# A nanobody against a Synergistales thioesterase-like protein

The starting design was a nanobody modelled against a helix and the neighboring strands and loops of its target, a fluoroacetyl-CoA-specific thioesterase-like domain-containing protein from Synergistales.

Target sequence: MLDISQLVSLGSERAIKKTVSVDDTVGNSSLYLEQFLSTSACINMVVRMATEMVDQALPQGFISVGYHTEITHEEPTMMGAEVSYKVVLKEIDGNRLTFDFEISDKNGIVSYGKHVRAVVNYTKLLEKAKERMST

Starting nanobody: QVQLQESGGGLVQAGGSLRLSCAASGSVSRIKDGDWDRQAPGKQRELVATILGSGRTTYADSVKGRFTISRDNAKNTVYLQMNSLKPEDTAVYYCNASFEGGSSIGNEYWGQGTQVTVSS

Predicted structure:
Amino acid sequence: MLDISQLVSLGSERAIKKTVSVDDTVGNSSLYLEQFLSTSACINMVVRMATEMVDQALPQGFISVGYHTEITHEEPTMMGAEVSYKVVLKEIDGNRLTFDFEISDKNGIVSYGKHVRAVVNYTKLLEKAKERMST
Amino acid sequence: QVQLQESGGGLVQAGGSLRLSCAASGSVSRIKDGDWDRQAPGKQRELVATILGSGRTTYADSVKGRFTISRDNAKNTVYLQMNSLKPEDTAVYYCNASFEGGSSIGNEYWGQGTQVTVSS
Repeated sequence: MLDISQLVSLGSERAIKKTVSVDDTVGNSSLYLEQFLSTSACINMVVRMATEMVDQALPQGFISVGYHTEITHEEPTMMGAEVSYKVVLKEIDGNRLTFDFEISDKNGIVSYGKHVRAVVNYTKLLEKAKERMST
Repeated sequence: QVQLQESGGGLVQAGGSLRLSCAASGSVSRIKDGDWDRQAPGKQRELVATILGSGRTTYADSVKGRFTISRDNAKNTVYLQMNSLKPEDTAVYYCNASFEGGSSIGNEYWGQGTQVTVSS
């Protein structure tokens, strides 16, 4: 049985600290932002953390894929700042897993949001994608 | 809250037949895609049969010509007719379904499984 609630636990969390490096500034839309933590770097870290929390527990042939992501930026963060990423599994509904996340520095929360992953069979995902291409 | 309930498993002699049913409840939405997977002890989970919203069906090579997947929209149920059963078909069989009105990715649900045992 693929009952995801038997494979991962609601309320599970992971936290990672990282000093913002030049690689975390990639994807900014303006030269004026070249020294700031980018939206894409925030999302990449959150996706990596959520994927690692889930995919190791899945049976072979199953993966998680991104379904929905929202992020709010409250405070700017510069290269050289230390930030903490916190990801918490909040909800499981069918094949969807909803994670809350926060990104904080020594002065409080700088960004937060939600990331939803869908657990799918990889072969079936390929069949659906191929069918969509041929219509 | 959608629930899938498998039924129709059991013990059967080789060469026999079984019909598995997978009924969706707790939803007014019709089944769009349906699948049957199986897993034998110590083996990888195997996709056995698929019926898509278009009505297109696909089968694993190991079951082609013996198994037939179908869908009854009025009963919101997916079936697996299994004929000419072999001991190699012994496994827990799992139903999986997606529903109309939802995404093709984030709208899938799984059943609890039903045991099929084929004796020689």

All structures and binding outcomes here were computed, and none was measured. Residues are numbered sequentially along each chain, without an antibody numbering scheme.

The nanobody's CDR1 and CDR2 faced the helix, where D35 and D33 formed salt bridges with target K124 and K128, and L52 and S54 met target E131. CDR3 reached target Y67 and hydrogen-bonded through its backbone to target N95 and R96. The framework rested against target M1, L2, Q60, F62 and T123. Every substitution below was made in the nanobody, starting from the best design so far.

## Along the target helix

The first variant was S54W/S98D. S54 had hydrogen-bonded to target E131, while S98 had no stable partner. Predicted binding was reduced, and the nanobody could not be placed reliably. Tryptophan lacks the serine hydroxyl that suited E131, but either substitution could have been responsible.

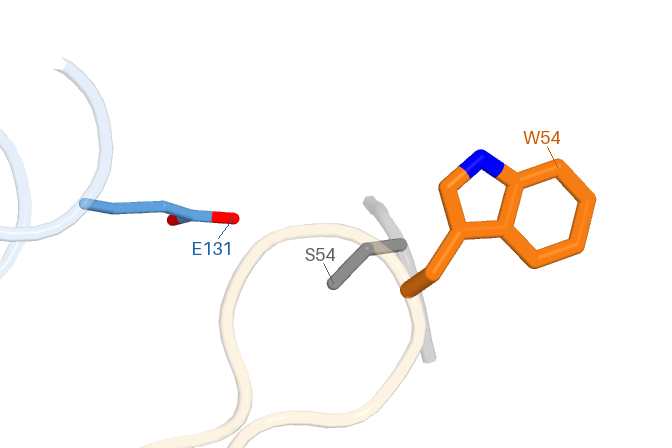
S54W near target E131, with the old side chain in gray, the new one in orange and target residues in blue. Each close-up shows one of several predicted models, with close polar atoms joined by dashes; the text follows the consensus of the predictions, so the two can differ.

D35W/T50L replaced the aspartate paired with target K124 and a threonine with no consistent contact. Predicted affinity increased, and this became the best design so far. W35 lay against K124, L50 reached target E127, and nanobody D33 took over the salt bridge to K124. Nanobody D37 also gained a hydrogen bond to target N121, though a few contacts elsewhere disappeared. Lysine and glutamate have nonpolar stems beneath their charged tips, and the larger hydrophobic side chains may have benefited from covering them.

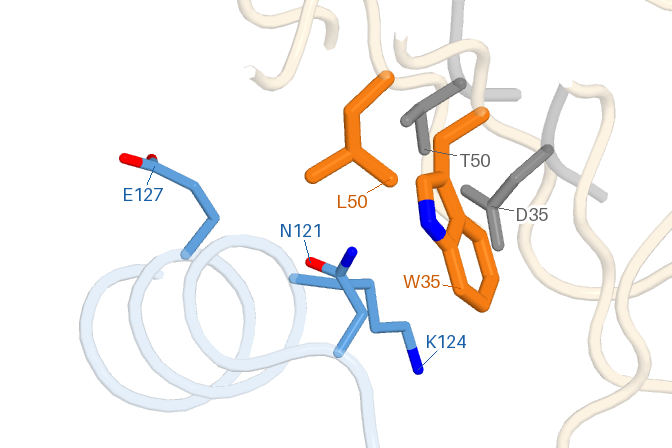
D35W and T50L with target N121, K124 and E127.

## CDR3 and the neighboring loops

In S103D/S104Y, the first serine had only grazed target Y67, while the second lay against target K128 and hydrogen-bonded to K124 through its backbone. The pair was predicted to weaken binding sharply, and no dependable complex emerged. A new charge beside a bulky ring may have disturbed this turn of CDR3.

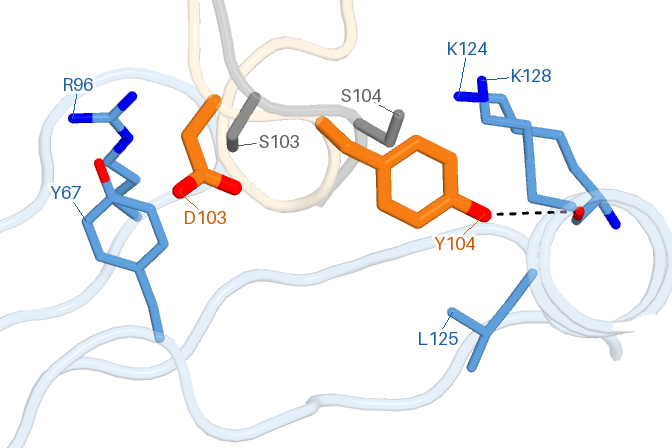
S103D and S104Y among target Y67, R96, K124, L125 and K128.

W35D/L50T/I105L undid the substitutions facing target K124 and E127. It also changed I105, which touched target Y67 and made a backbone hydrogen bond to N95. Predicted affinity decreased greatly, leaving the binding position uncertain. This variant amounted to the starting design plus I105L, so leucine seemed a poor replacement for the β-branched isoleucine, at least in that background.

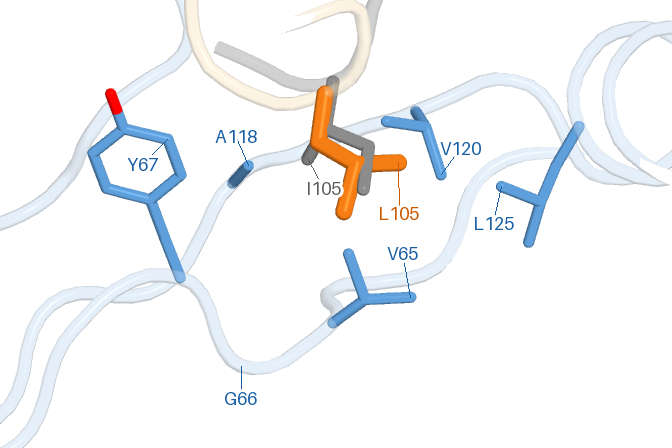
I105L beside target V65, G66, Y67, A118, V120 and L125.

L50Q/S104Q put glutamine in place of the leucine on target E127 and the serine by target K124 and K128. Predicted binding was strongly reduced, with no trustworthy placement. Position 50 may have missed its hydrophobic side chain, or position 104 may have lacked room for a long one.

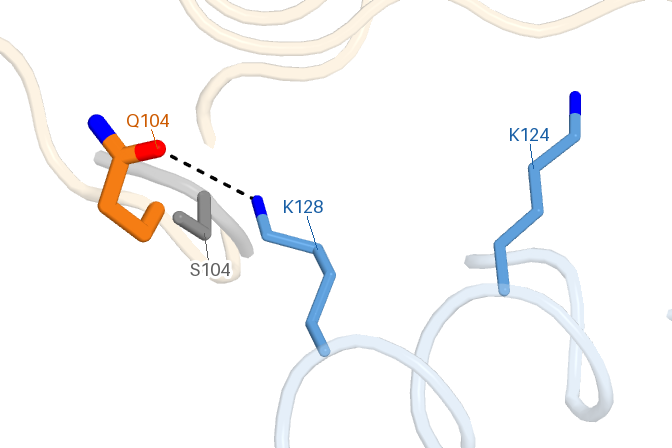
S104Q with target K124 and K128.

Next, W35D/S104V changed the tryptophan on target K124 and that same serine. It was predicted to weaken binding. D35 regained its salt bridge to K124, while nanobody D33 lost its own and moved near the like-charged target E131. V104 still touched target K128, but its backbone bond to K124 was gone. Restoring the original charge pair apparently did not cover these losses.

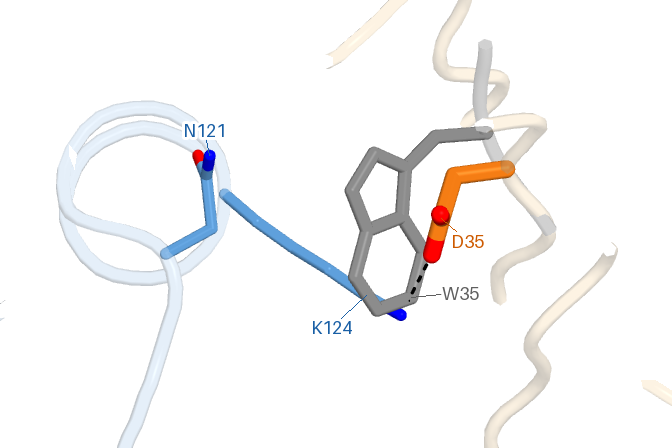
W35D next to target N121 and K124.

T58N/G106I/E108S altered a threonine touching target E127, a glycine whose backbone bonded to target R96, and a glutamate that touched target V120 and bonded to the N121 backbone. Predicted affinity decreased steeply, and the modelled complex was unreliable. Glycine permits tight backbone geometry that isoleucine resists, making G106I a plausible but unproven cause.

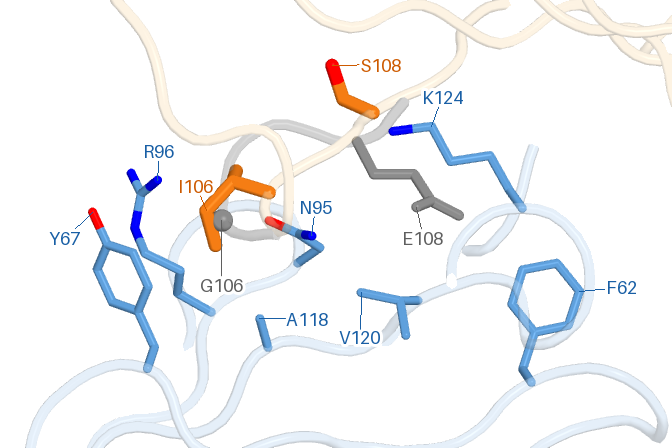
G106I and E108S amid target F62, Y67, N95, R96, A118, V120 and K124.

W35D/T58D/I105L changed the residues lying against target K124, E127 and Y67, respectively. Predicted binding was reduced. D58 put a negative charge close to E127, which was probably repulsive, and D35 again took the K124 salt bridge from nanobody D33. L105 kept its backbone bond to target N95 but shifted from Y67 to V65, so leucine could be accommodated here, with no sign of a benefit.

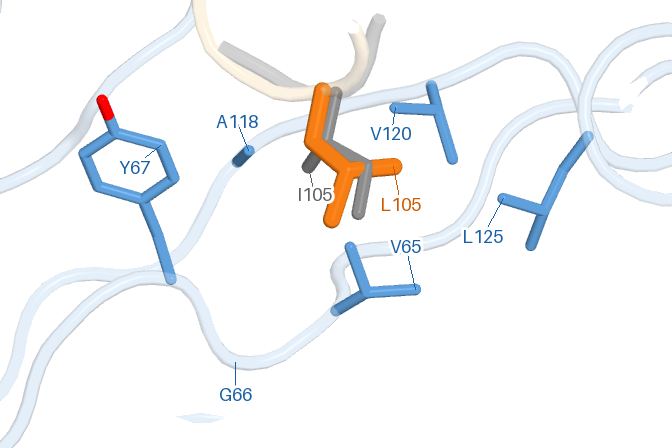
I105L with target V65, G66, Y67, A118, V120 and L125.

## Around target R96 and the helix lysines

R56W/N107D/E108I involved an arginine that merely brushed target E131 and S134, an asparagine in faint contact with target N95 and R96, and the glutamate by target V120 and N121. Predicted binding was improved, and all three were carried forward.

W56 spread across target K130, E131 and S134 and hydrogen-bonded to E127. D107 formed a salt bridge with R96, and I108 settled against N95 with a backbone hydrogen bond. Some contacts from nanobody D37 and W110 were lost. Turning marginal contacts into a broad aromatic surface and a charge pair likely helped, although no substitution could be credited alone.

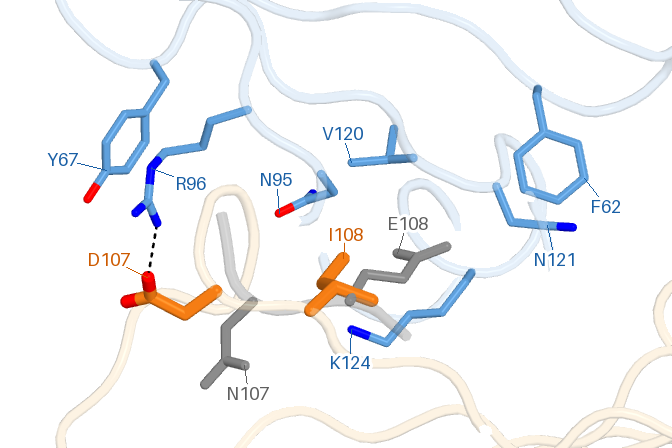
N107D and E108I among target F62, Y67, N95, R96, V120, N121 and K124.

K32N/S98D changed two residues at the fringe of the interface, K32 just reaching target K128 and S98 just reaching target K124. The variant was predicted to strengthen binding and became the best design so far. D98 made a salt bridge with K124, N32 stayed marginal, and nanobody I105 regained contact with target Y67. Removing a positive charge and adding a negative one probably suited these lysines. S98D had also been in the first variant, so its effect seemed to depend on its companion or the surrounding design.

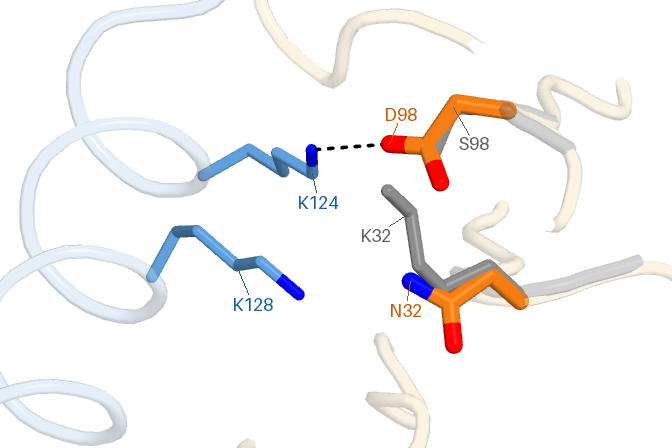
K32N and S98D with target K124 and K128.

D98Y/G106L/I108E replaced the aspartate paired with target K124, the glycine bonded to target R96 and the isoleucine on target N95. Predicted affinity decreased dramatically, and no credible binding position was found. Tyrosine could not supply the salt bridge, and a bulky residue at 106 again accompanied a large loss, but the causes could not be separated.

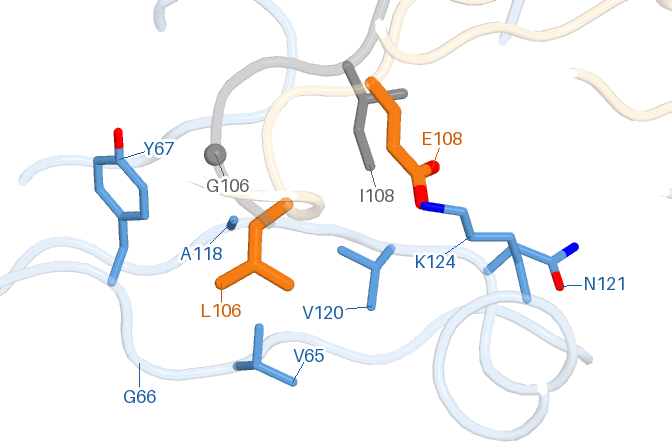
G106L and I108E near target V65, G66, Y67, A118, V120, N121 and K124.

## The helix face and nearby contacts

W35A/L52D changed the tryptophan on target K124 and a leucine spanning target E127, K128 and E131. Predicted binding was greatly reduced, with the complex too uncertain to read. Alanine offers little surface, and an aspartate between the target's glutamates would probably be repelled.

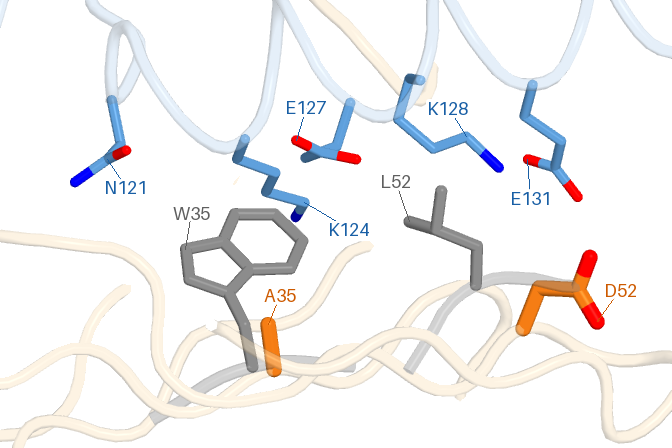
W35A and L52D facing target N121, K124, E127, K128 and E131.

W35L/S103N revisited that tryptophan along with the serine that skimmed target Y67. The combination was predicted to weaken binding substantially. Yet L35 touched both target N121 and K124, and N103 hydrogen-bonded to Y67. Nanobody D33 lost its salt bridge to K124 and framework R45 left target F62, which may have mattered, but the contacts did not fully explain so large a drop.

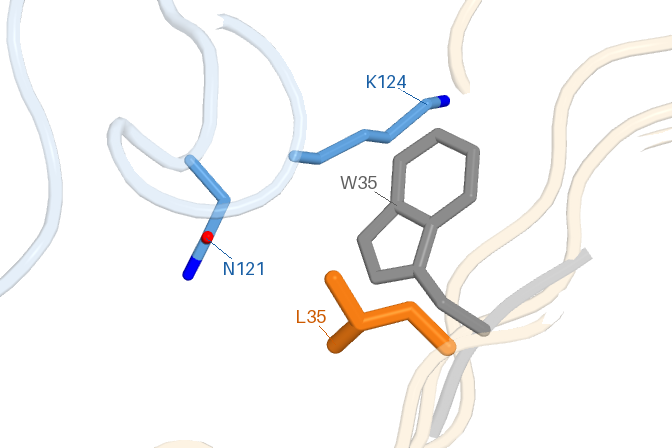
W35L against target N121 and K124.

S54W/T58N replaced two hydroxyl-bearing residues, with S54 hydrogen-bonded to target E131 and T58 to target E127. Predicted affinity decreased sharply. N58 preserved the contacts with E127, whereas W54 gave up the side-chain and backbone bonds to E131 and touched target T135 instead. That pointed to S54W as the likelier cause, consistent with the first variant, though it was never tested alone.

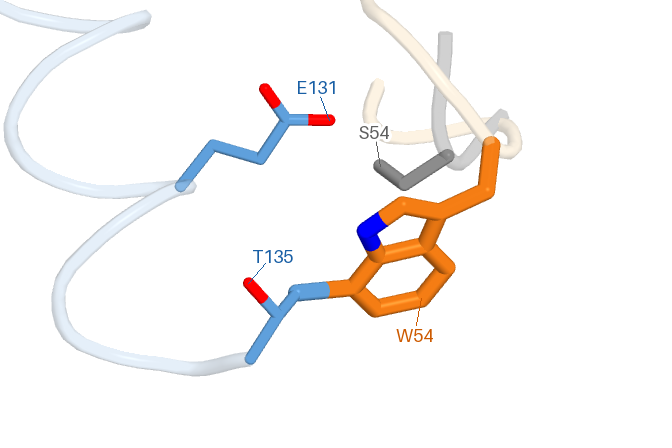
S54W with target E131 and T135.

L50T/I108Q put polar residues in place of the leucine covering target K124 and E127 and the isoleucine on target N95. Predicted binding was reduced. T50 scarcely reached K124, and nanobody T58 lost its hydrogen bond to E127. Q108 stayed against N95 but without the backbone bond. Both positions seemed better served by their hydrophobic side chains.

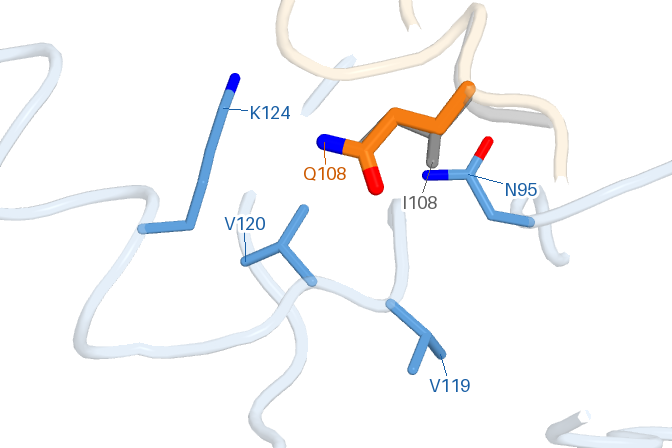
I108Q beside target N95, V119, V120 and K124.

## What this target wants from a binder

The best design overall carried K32N/D35W/T50L/R56W/S98D/N107D/E108I. Its predicted binding was greatly improved over the start, and its interface was modelled with confidence.

Final nanobody: QVQLQESGGGLVQAGGSLRLSCAASGSVSRINDGWWDRQAPGKQRELVALILGSGWTTYADSVKGRFTISRDNAKNTVYLQMNSLKPEDTAVYYCNADFEGGSSIGDIYWGQGTQVTVSS

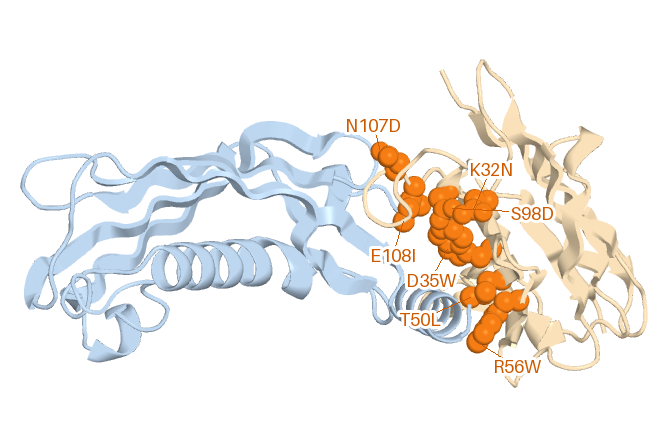
The final complex, with the target in pale blue, the nanobody in pale orange and side chains that differ from the start as orange spheres.

The predictions favored covering the target helix from K124 to E131 with large hydrophobic side chains, namely nanobody W35, L50, L52 and W56, while the small hydroxyl residues S54 and T58 bonded to its glutamates. They favored aspartates within reach of the target's positive charges: D33 at K124 and K128, D98 at K124, and D107 at R96.

In CDR3, the preferred pattern was serine at 103 and 104, glycine at 106, and isoleucine at 105 and 108, with backbone hydrogen bonds to target N95 and R96. Framework Q44, R45, L47, Y94 and W110 completed the interface but were never varied.

The predictions disfavored variants with acids at 52 or 58, next to the target's glutamates, as well as those with bulk at 54, 104 or 106, smaller residues at 35, or polar ones at 50 and 108. Because substitutions were made in groups, these preferences were better supported as combinations than as rules for single positions.